# Editing a minibinder against a Legionellales phosphoglycolate phosphatase

The starting design was a 94-residue minibinder that sat against a helix and a neighboring loop of phosphoglycolate phosphatase from Legionellales.

Target sequence: MIDTVIFDFDGVILDSEPLHFEALVQVLNQLGISLDYEEYRTYYLGLSDISVFPKILNDKGVEFSSTQISRWIDLKVTIYNELIERSEQLPMTPDLDWFLISVAKQYEKIGICSGSNRYSILKILEKIHSGRLTPYFKTIVSCEDVTLGKPSPEGYLLTAHRLQSNPKNCLVIEDSEHGVTAAKAGGMLVAGLLTTLNKNQLAHADIIAQDFKELAHLLNTH

Starting binder: MKGVYIIKQKDGTLLLAIKEDKNKFKIYKLSKELSEEIIKFYKEVTGIEVENIELYFVAFIDEKDEKSLLEYIKAYKNGETIDLKVKKEELKEL

Here is the predicted structure of the unmutated complex.
Amino acid sequence: MIDTVIFDFDGVILDSEPLHFEALVQVLNQLGISLDYEEYRTYYLGLSDISVFPKILNDKGVEFSSTQISRWIDLKVTIYNELIERSEQLPMTPDLDWFLISVAKQYEKIGICSGSNRYSILKILEKIHSGRLTPYFKTIVSCEDVTLGKPSPEGYLLTAHRLQSNPKNCLVIEDSEHGVTAAKAGGMLVAGLLTTLNKNQLAHADIIAQDFKELAHLLNTH
Amino acid sequence: MKGVYIIKQKDGTLLLAIKEDKNKFKIYKLSKELSEEIIKFYKEVTGIEVENIELYFVAFIDEKDEKSLLEYIKAYKNGETIDLKVKKEELKEL
């Protein structure tokens, strides 16, 4: 019997892919490389920074060293954080607010488990829906709270513990392959949200939904 | 509450690490026989094959569970046999 809902942050609460794309483009522009969104969506979407930079540079015929890759990743992170900092409002995943309100009517125990640092999560929550979503989350587990990030179940198990929940009664909402793996390894039920990846990449989730409206429909039948 | 982790060394033995603070761990070198039992059990429970030099999360434990874990490690092959399957509830499920 589900009594607890745990949200991933990036791609589930924060509509983060447009921000990552913009940060990536700003780095590439400094290298004289252009990348439009259709090209990005087709060939590079969902790749980690350590994978995406070499792939783009190889595809564009640009030589690089591992040291340069590290610098470009650091620069992308800096730019991404500046985009977050300078924005007065940040993009919420479509229908998250409606979904969260619906979930809060049914479930008392609601939390976040994220690979991001705590300060960033809290700051972003202040800039989504004018900060009105923050009170719904009874706990936020961030990268500072754990030794091992996803795909380790450590973060999800800590979140369940802080919510005083049995993992078997937890539903996790995730958009990433590693995140689904982490939640399953923790013995939890997982809904895969297709904001970033395709259905085949999240096939090990228990439920797959394209968006929060579909997810809400599927949960009402369970 | 403390995180418990394992690291498989190149010789096949495990280091068991118990997190004391943000950057501080107590480390215990396990016997080869106990290491093999834990690796097998870990795969049975998690489906994960433990690879060399990789860090793996095992569980969160409290002081009572820590005491039991350390007593088990010391007792293994020192004249007592402990069935790990019986102790699932004490180690908390993954």
């Amino acid at each position: 019997m589900i009594d607890t809902v745990i949200f991933d942050f990036d791609g589930v609460i924060l509509d983060s892919e447009p921000l990552h794309f913009e940060a990536l483009v700003q780095v590439l522009n400094q290298l004289g490389i252009s990348l439009d969104y259709e090209e990005y969506r087709t060939y590079y979407l969902g790749l980690s920074d350590i994978s995406v930079f070499p792939k783009i540079l190889n595809d564009k015929g640009v030589e690089f060293s591992s040291t340069q890759i590290s610098r470009w990743i650091d620069l992308k992170v800096t730019i991404y954080n500046e985009l977050i900092e300078r924005s007065e409002q940040l993009p919420m995943t479509p229908d998250l607010d409606w979904f969260l309100i619906s979930v809060a009517k049914q479930y008392e125990k609601i939390g976040i488990c994220s690979g991001s640092n705590r300060y960033s999560i809290l700051k972003i929550l202040e800039k989504i829906h004018s900060g009105r979503l923050t009170p719904y989350f009874k706990t936020i587990v961030s990268c500072e709270d754990v030794t091992l990030g996803k795909p380790s179940p450590e973060g999800y198990l800590l979140t369940a513990h802080r919510l005083q929940s049995n993992p078997k009664n937890c539903l996790v909402i995730e958009d990433s392959e590693h995140g689904v793996t982490a939640a399953k390894a923790g013995g939890m039920l997982v809904a895969g949200l297709l904001t970033t990846l395709n259905k085949n990449q999240l096939a090990h989730a228990d439920i797959i939904a394209q968006d929060f409206k579909e997810l809400a429909h599927l949960l009402n039948t369970h | 509450m403390k995180g418990v982790y394992i690291i498989k060394q190149k010789d096949g033995t495990l280091l068991l690490a118990i997190k004391e603070d943000k950057n501080k761990f107590k480390i215990y070198k396990l016997s080869k026989e106990l290491s093999e039992e834990i690796i097998k059990f870990y795969k049975e429970v998690t489906g994960i094959e433990v690879e060399n030099i990789e860090l793996y999360f095992v569980a969160f434990i409290d002081e009572k569970d820590e005491k039991s874990l350390l007593e088990y490690i010391k007792a293994y092959k020192n004249g007592e046999t402990i069935d790990l399957k019986v102790k699932k509830e004490e180690l908390k499920e993954l």

On the target helix, the binder's Phe57 and Phe60 rested against Glu154 and Leu157, with Phe60 also reaching Leu158, while its Met1 lay against His161. At the target loop, the binder's Leu55 met Leu148 and its Lys19 hydrogen-bonded to Thr147. The binder's Tyr5 bridged both elements, hydrogen-bonding to Thr147 and Glu154 and nestling against those two and Leu148.

All structures and binding changes here are a computational model's predictions, not experimental observations. Each design was built from and compared with the best so far, called the reference.

## Y5M/L55K/F57Y/L94G

With Y5M/L55K/F57Y/L94G, computed binding went down sharply, and the binder could not be placed reliably. Methionine cannot reproduce Tyr5's hydrogen bonds, and lysine put a charge where Leu55 had met the target's Leu148. Either may have hurt, but neither was separated from the hydroxyl added at 57 or the terminal glycine.

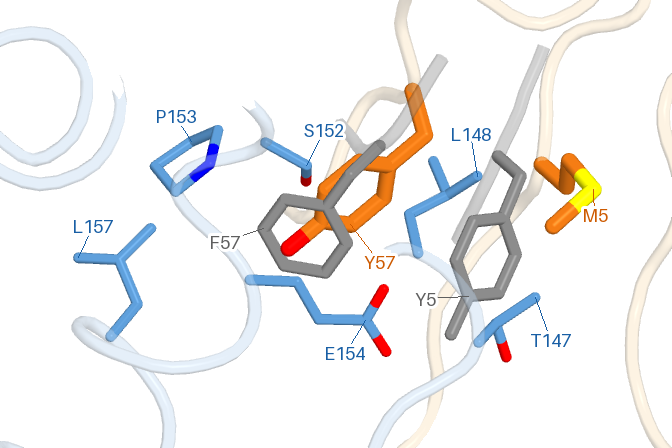
Y5M and F57Y overlaid on the reference pose near the target's Thr147, Leu148, Glu154 and Leu157, with old side chains gray, new ones orange and target residues blue. These views use one predicted model apiece and draw its polar contacts as dashes; the text goes by what most predictions agree on, which may be fewer bonds.

## Y5L/K19Q/L94R

Y5L/K19Q/L94R ranked far worse, and its position on the target was uncertain. Both binder residues that had hydrogen-bonded to the target's Thr147 were replaced, which plausibly loosened the hold on the loop. Leu94 had made no lasting contact.

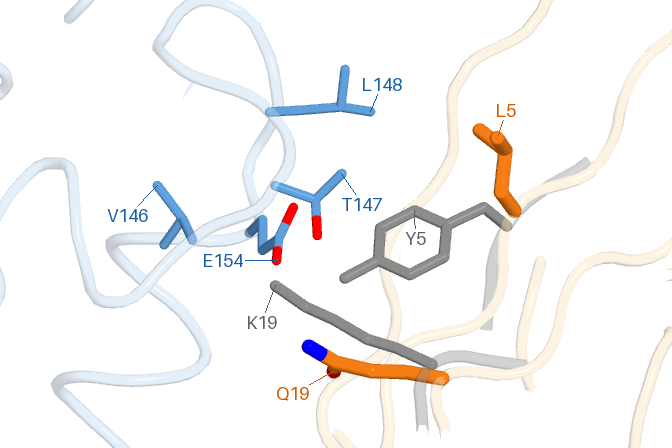
Y5L and K19Q overlaid on the reference pose beside the target's Thr147, Leu148 and Glu154.

## L55I/F57N/L94E

Predicted affinity fell steeply for L55I/F57N/L94E, which had no dependable placement. Isoleucine kept position 55 hydrophobic, but small, polar asparagine offered little of the surface Phe57 had laid on the target's Glu154 and Leu157. That made F57N a suspect, though it was not isolated.

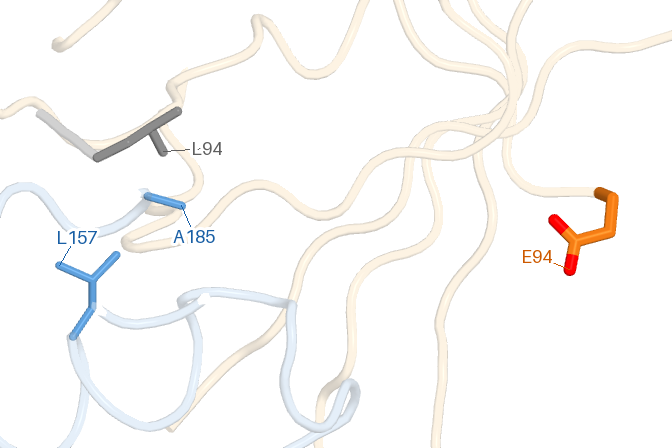
L94E overlaid on the reference pose near the target's Leu157 and Ala185.

## F25R

F25R alone made the binder much less likely to bind, by the model, and left its orientation unresolved. Phe25, on the third strand, had only grazed the target's Thr147, too little to explain the result. Perhaps the ring also supported the binder's own structure in a way charged arginine could not.

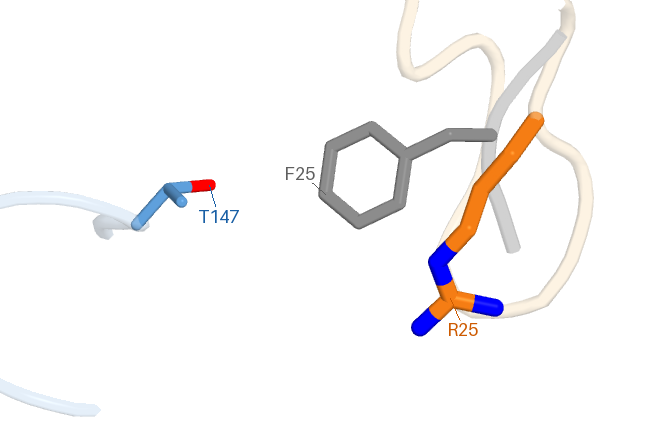
F25R overlaid on the reference pose next to the target's Thr147.

## M1Y/L55F/Y56R/F57H

Predicted affinity decreased with M1Y/L55F/Y56R/F57H, and no trustworthy complex emerged. Bulkier rings replaced the binder residues facing His161 and Leu148, arginine replaced a tyrosine that had brushed Leu148, and a more polar ring replaced Phe57. Their separate effects could not be untangled.

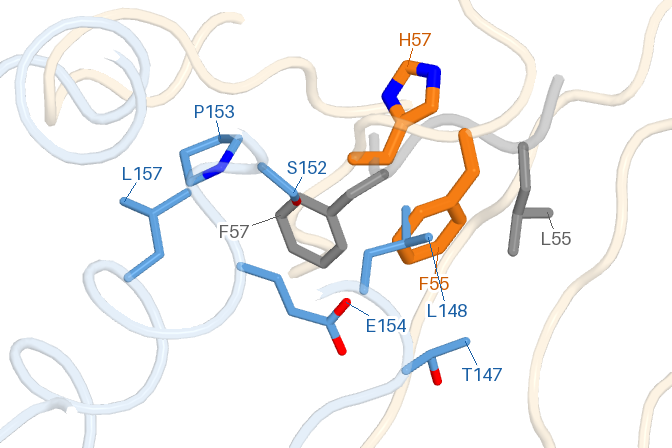
F57H and L55F overlaid on the reference pose near the target's Leu148, Glu154 and Leu157.

## Y5L

On its own, Y5L ranked worse. The binder adopted another pose, with Leu5 against the target's Ile50 instead of Thr147, Leu148 and Glu154. Leucine has neither ring nor hydroxyl, so the move suggested that tyrosine's mix of packing and hydrogen bonding helped anchor the original arrangement.

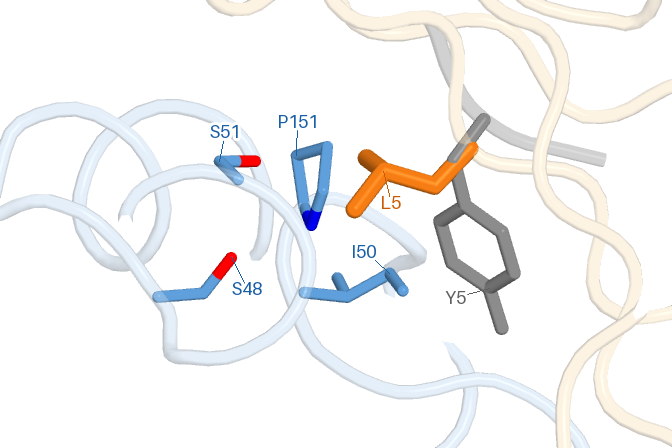
Y5L near the target's Ser48, Ile50 and Ser51, with the old binder superimposed on the new pose.

## L55E

Computed binding went down with L55E. The binder shifted, and Glu55 hydrogen-bonded to the target's Ser48, with a backbone hydrogen bond and packing at His178. A carboxylate probably suited the greasy Leu148 less well than leucine had, and the new polar contacts did not compensate.

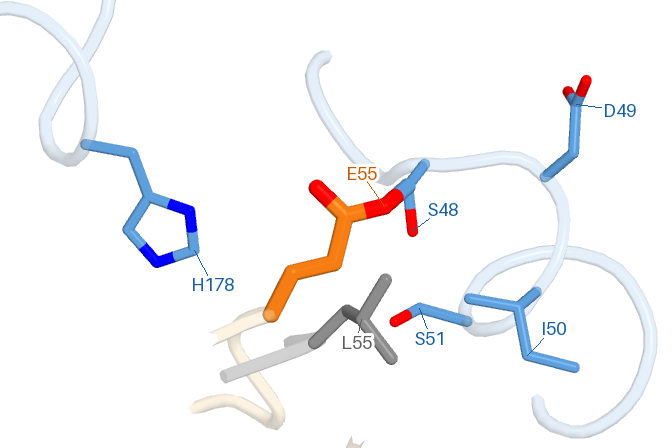
L55E near the target's Ser48 and His178, with the old binder superimposed on the new pose.

## Y5K/F57V/I82K

The Y5K/F57V/I82K design ranked far worse and could not be positioned with confidence. Lysine might in principle pair with the target's Glu154, but this design gave up two interface rings, and valine has much less reach than Phe57. Ile82 had lacked any regular target contact.

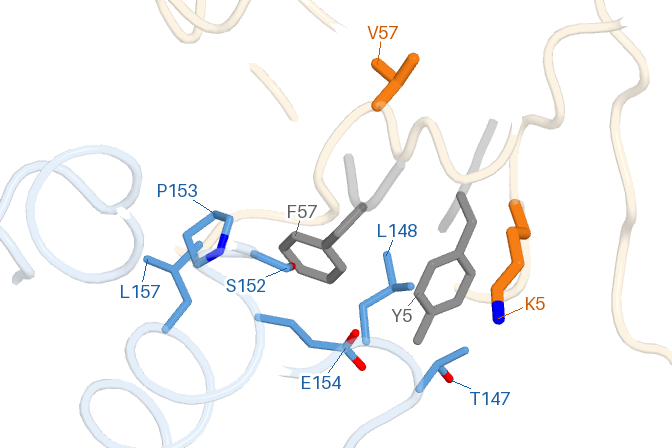
Y5K and F57V overlaid on the reference pose beside the target's Thr147, Glu154 and Leu157.

## F60I

F60I brought a large fall in predicted affinity, leaving the binding geometry unclear. Phe60, on the fourth strand, had covered the target's Glu154, Leu157 and Leu158. Isoleucine is hydrophobic too, so the helix seemed to need the breadth and shape of a ring as well.

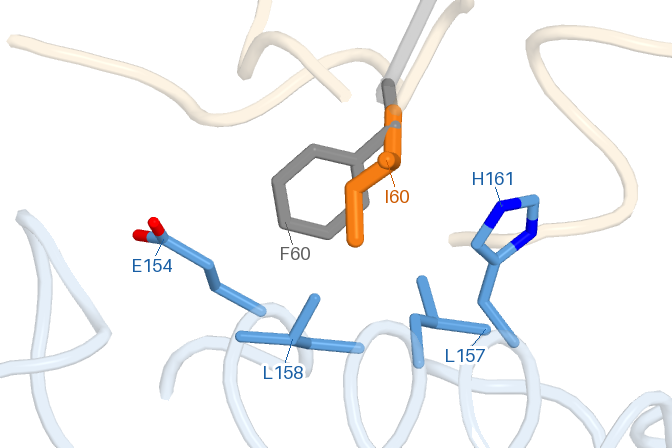
F60I with the target's Glu154, Leu157, Leu158 and His161.

## M1Q

With M1Q, the binder was less likely to bind, by the model. Met1 had leaned on the target's His161, whereas Gln1, in a different pose, only skimmed Cys143 and the stretch from Val146 to Gly149. Methionine's nonpolar tip may have fitted the histidine ring better than an amide.

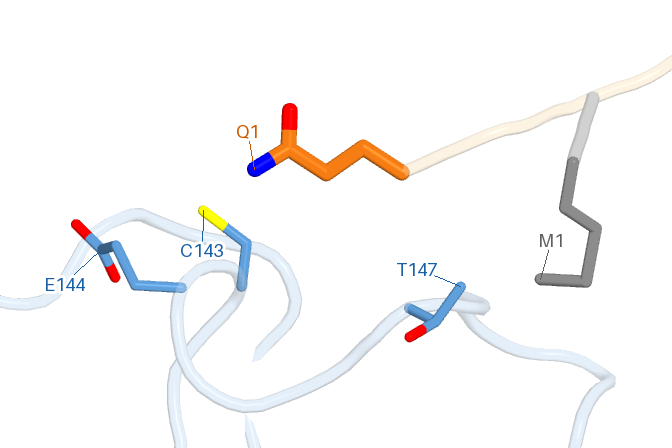
M1Q near the target's Cys143, Glu144 and Thr147, with the old binder superimposed on the new pose.

## K92P

Predicted affinity decreased greatly with K92P, and the model settled on no clear placement. Lys92 had no persistent target contact to lose. It sat in the binder's third helix, however, which proline may have distorted because it lacks a backbone NH.

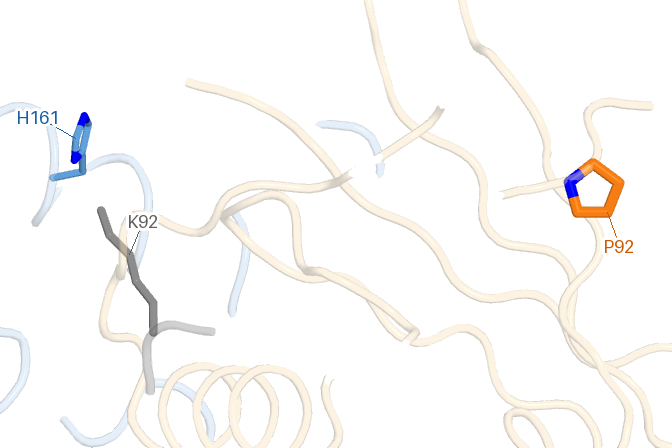
K92P overlaid on the reference pose near the target's His161.

## K85T

K85T ranked better and became the reference. Neither lysine nor threonine at this fifth-strand position engaged the target consistently, so direct contacts did not explain the gain. Beta-branched threonine favors strands and may have steadied the fold.

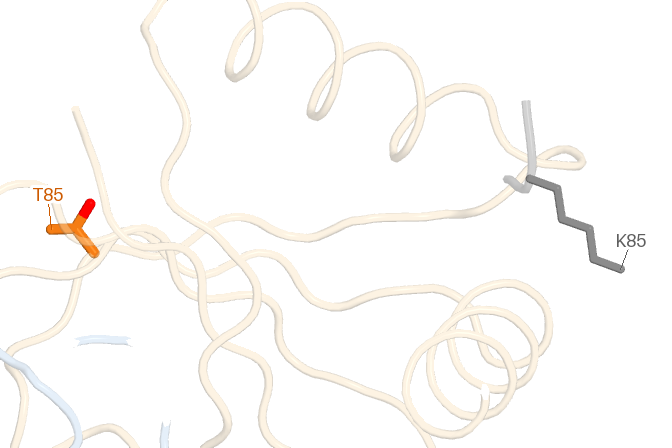
K85T with the old binder superimposed on the new pose, and no target residue close enough to draw.

## V4M/Y5E/F25Y/F60W

Computed binding went far down when V4M/Y5E/F25Y/F60W was added to the K85T reference. In an altered pose, Glu5 hydrogen-bonded to the target's Ser48 and lay against Ile50. Tyr25 left Thr147 for Ile50 and Ile73, with a backbone hydrogen bond to Ser70. Trp60 lost the helix contacts, and position 4 still had no steady partner. Repulsion between Glu5 and the target's Glu154, or tryptophan's bulk, could have disfavored the original site.

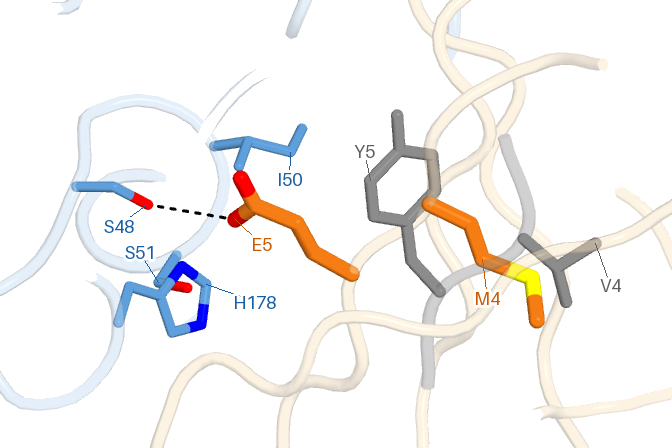
Y5E and V4M near the target's Ser48, Ile50 and His178, with the old binder superimposed on the new pose.

## M1I/F25L/F57H

M1I/F25L/F57H was far less likely to bind, by the model, and its placement was unreliable. In the reference, Met1 had met the target's His161, Phe25 had rested on Thr147, and Phe57 had covered Pro153, Glu154 and Leu157. Reshaping all three contacts, with less nonpolar surface at 25 and 57, may have been too much.

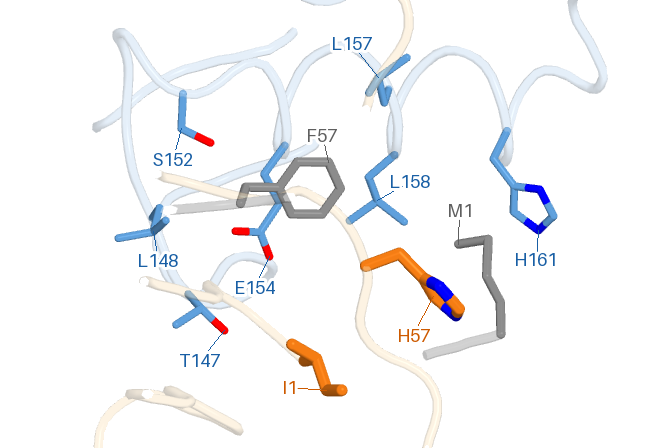
F57H and M1I overlaid on the reference pose near the target's Glu154, Leu157 and His161.

## Y5E/T13K/E20I/L55K

For Y5E/T13K/E20I/L55K, predicted affinity fell a long way, with no credible docking arrangement. The binder's Thr13 and Glu20 had not been regular contacts. Likelier causes were an acid replacing Tyr5 beside the target's Glu154 and a charge replacing Leu55 beside Leu148.

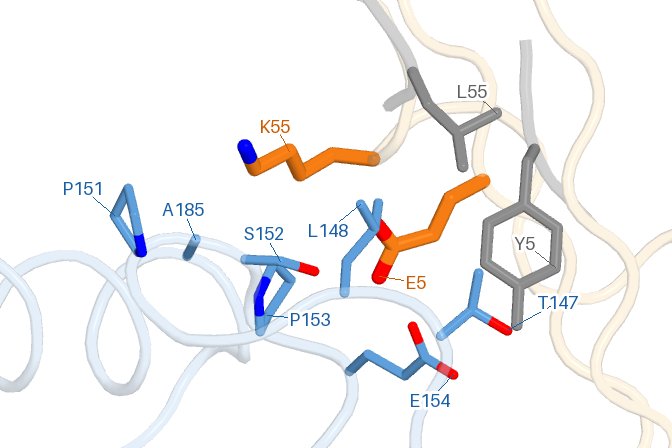
Y5E and L55K overlaid on the reference pose beside the target's Thr147, Leu148 and Glu154.

## F25Y/F60Y/Y72R

Predicted affinity rose with F25Y/F60Y/Y72R, and all three edits were carried forward. Tyr25 stayed against the target's Thr147 and added a hydrogen bond to it. Tyr60 kept its packing along Glu154, Leu157 and Leu158 while gaining a hydrogen bond to the Glu154 backbone. Position 72 had no sustained target contact before or after.

Meanwhile, the binder's Lys19 lost its bond to Thr147, and Tyr5 lost touch with Leu148. Keeping both rings while adding hydroxyls plausibly outweighed those losses, though no edit was isolated, and F25Y had also appeared in a design that ranked far worse.

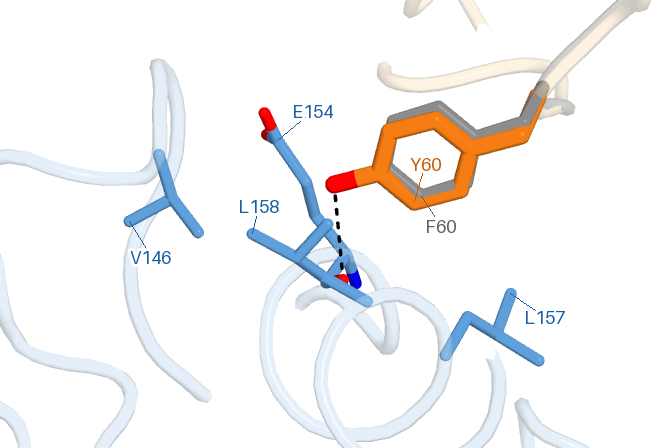
F60Y with the target's Val146, Glu154, Leu157 and Leu158.

## T13N/I27A/I39L/Y76S

Predicted affinity increased with T13N/I27A/I39L/Y76S, making it the reference. Positions 13 and 27 lay on binder strands, 39 in the first helix and 76 in a loop. None contacted the target steadily before or after, so any benefit was presumably indirect.

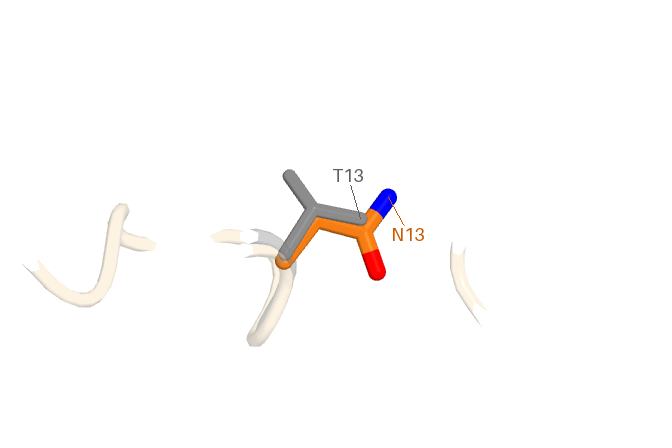
T13N, with no target residue near enough to draw.

## The final design

That last design was the best overall. It carried T13N/F25Y/I27A/I39L/F60Y/Y72R/Y76S/K85T, ranked far better than the start and had a confidently predicted interface.

Final binder: MKGVYIIKQKDGNLLLAIKEDKNKYKAYKLSKELSEEILKFYKEVTGIEVENIELYFVAYIDEKDEKSLLERIKASKNGETIDLTVKKEELKEL

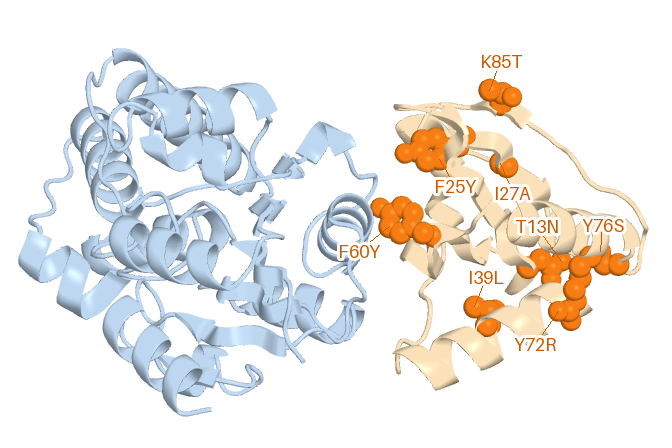
The final complex, with the target pale blue, the binder pale orange and side chains that differ from the start as orange spheres.

## What this target wants from a binder

The predictions favored aromatic rings along the target helix and hydrogen bonds to Thr147 and Glu154. Binder position 5 was best served by tyrosine bridging those two residues. Phe57 covered Pro153, Glu154 and Leu157, while tyrosine at 60 combined helix packing with a bond to the Glu154 backbone. Thr147 also received a hydrogen bond from Tyr25 and one to its backbone from the binder's Lys88. Nonpolar side chains completed the interface, with Leu55 against Leu148 and Met1 against His161.

Single edits argued against leucine at 5, isoleucine at 60, charge at 25 or 55, glutamine at 1 and proline at 92. Every design that replaced Phe57 also ranked worse, though always alongside other edits. The predictions favored keeping the interface rings, adding hydroxyls where a partner was within reach, and exploring positions away from the target while protecting the binder's fold.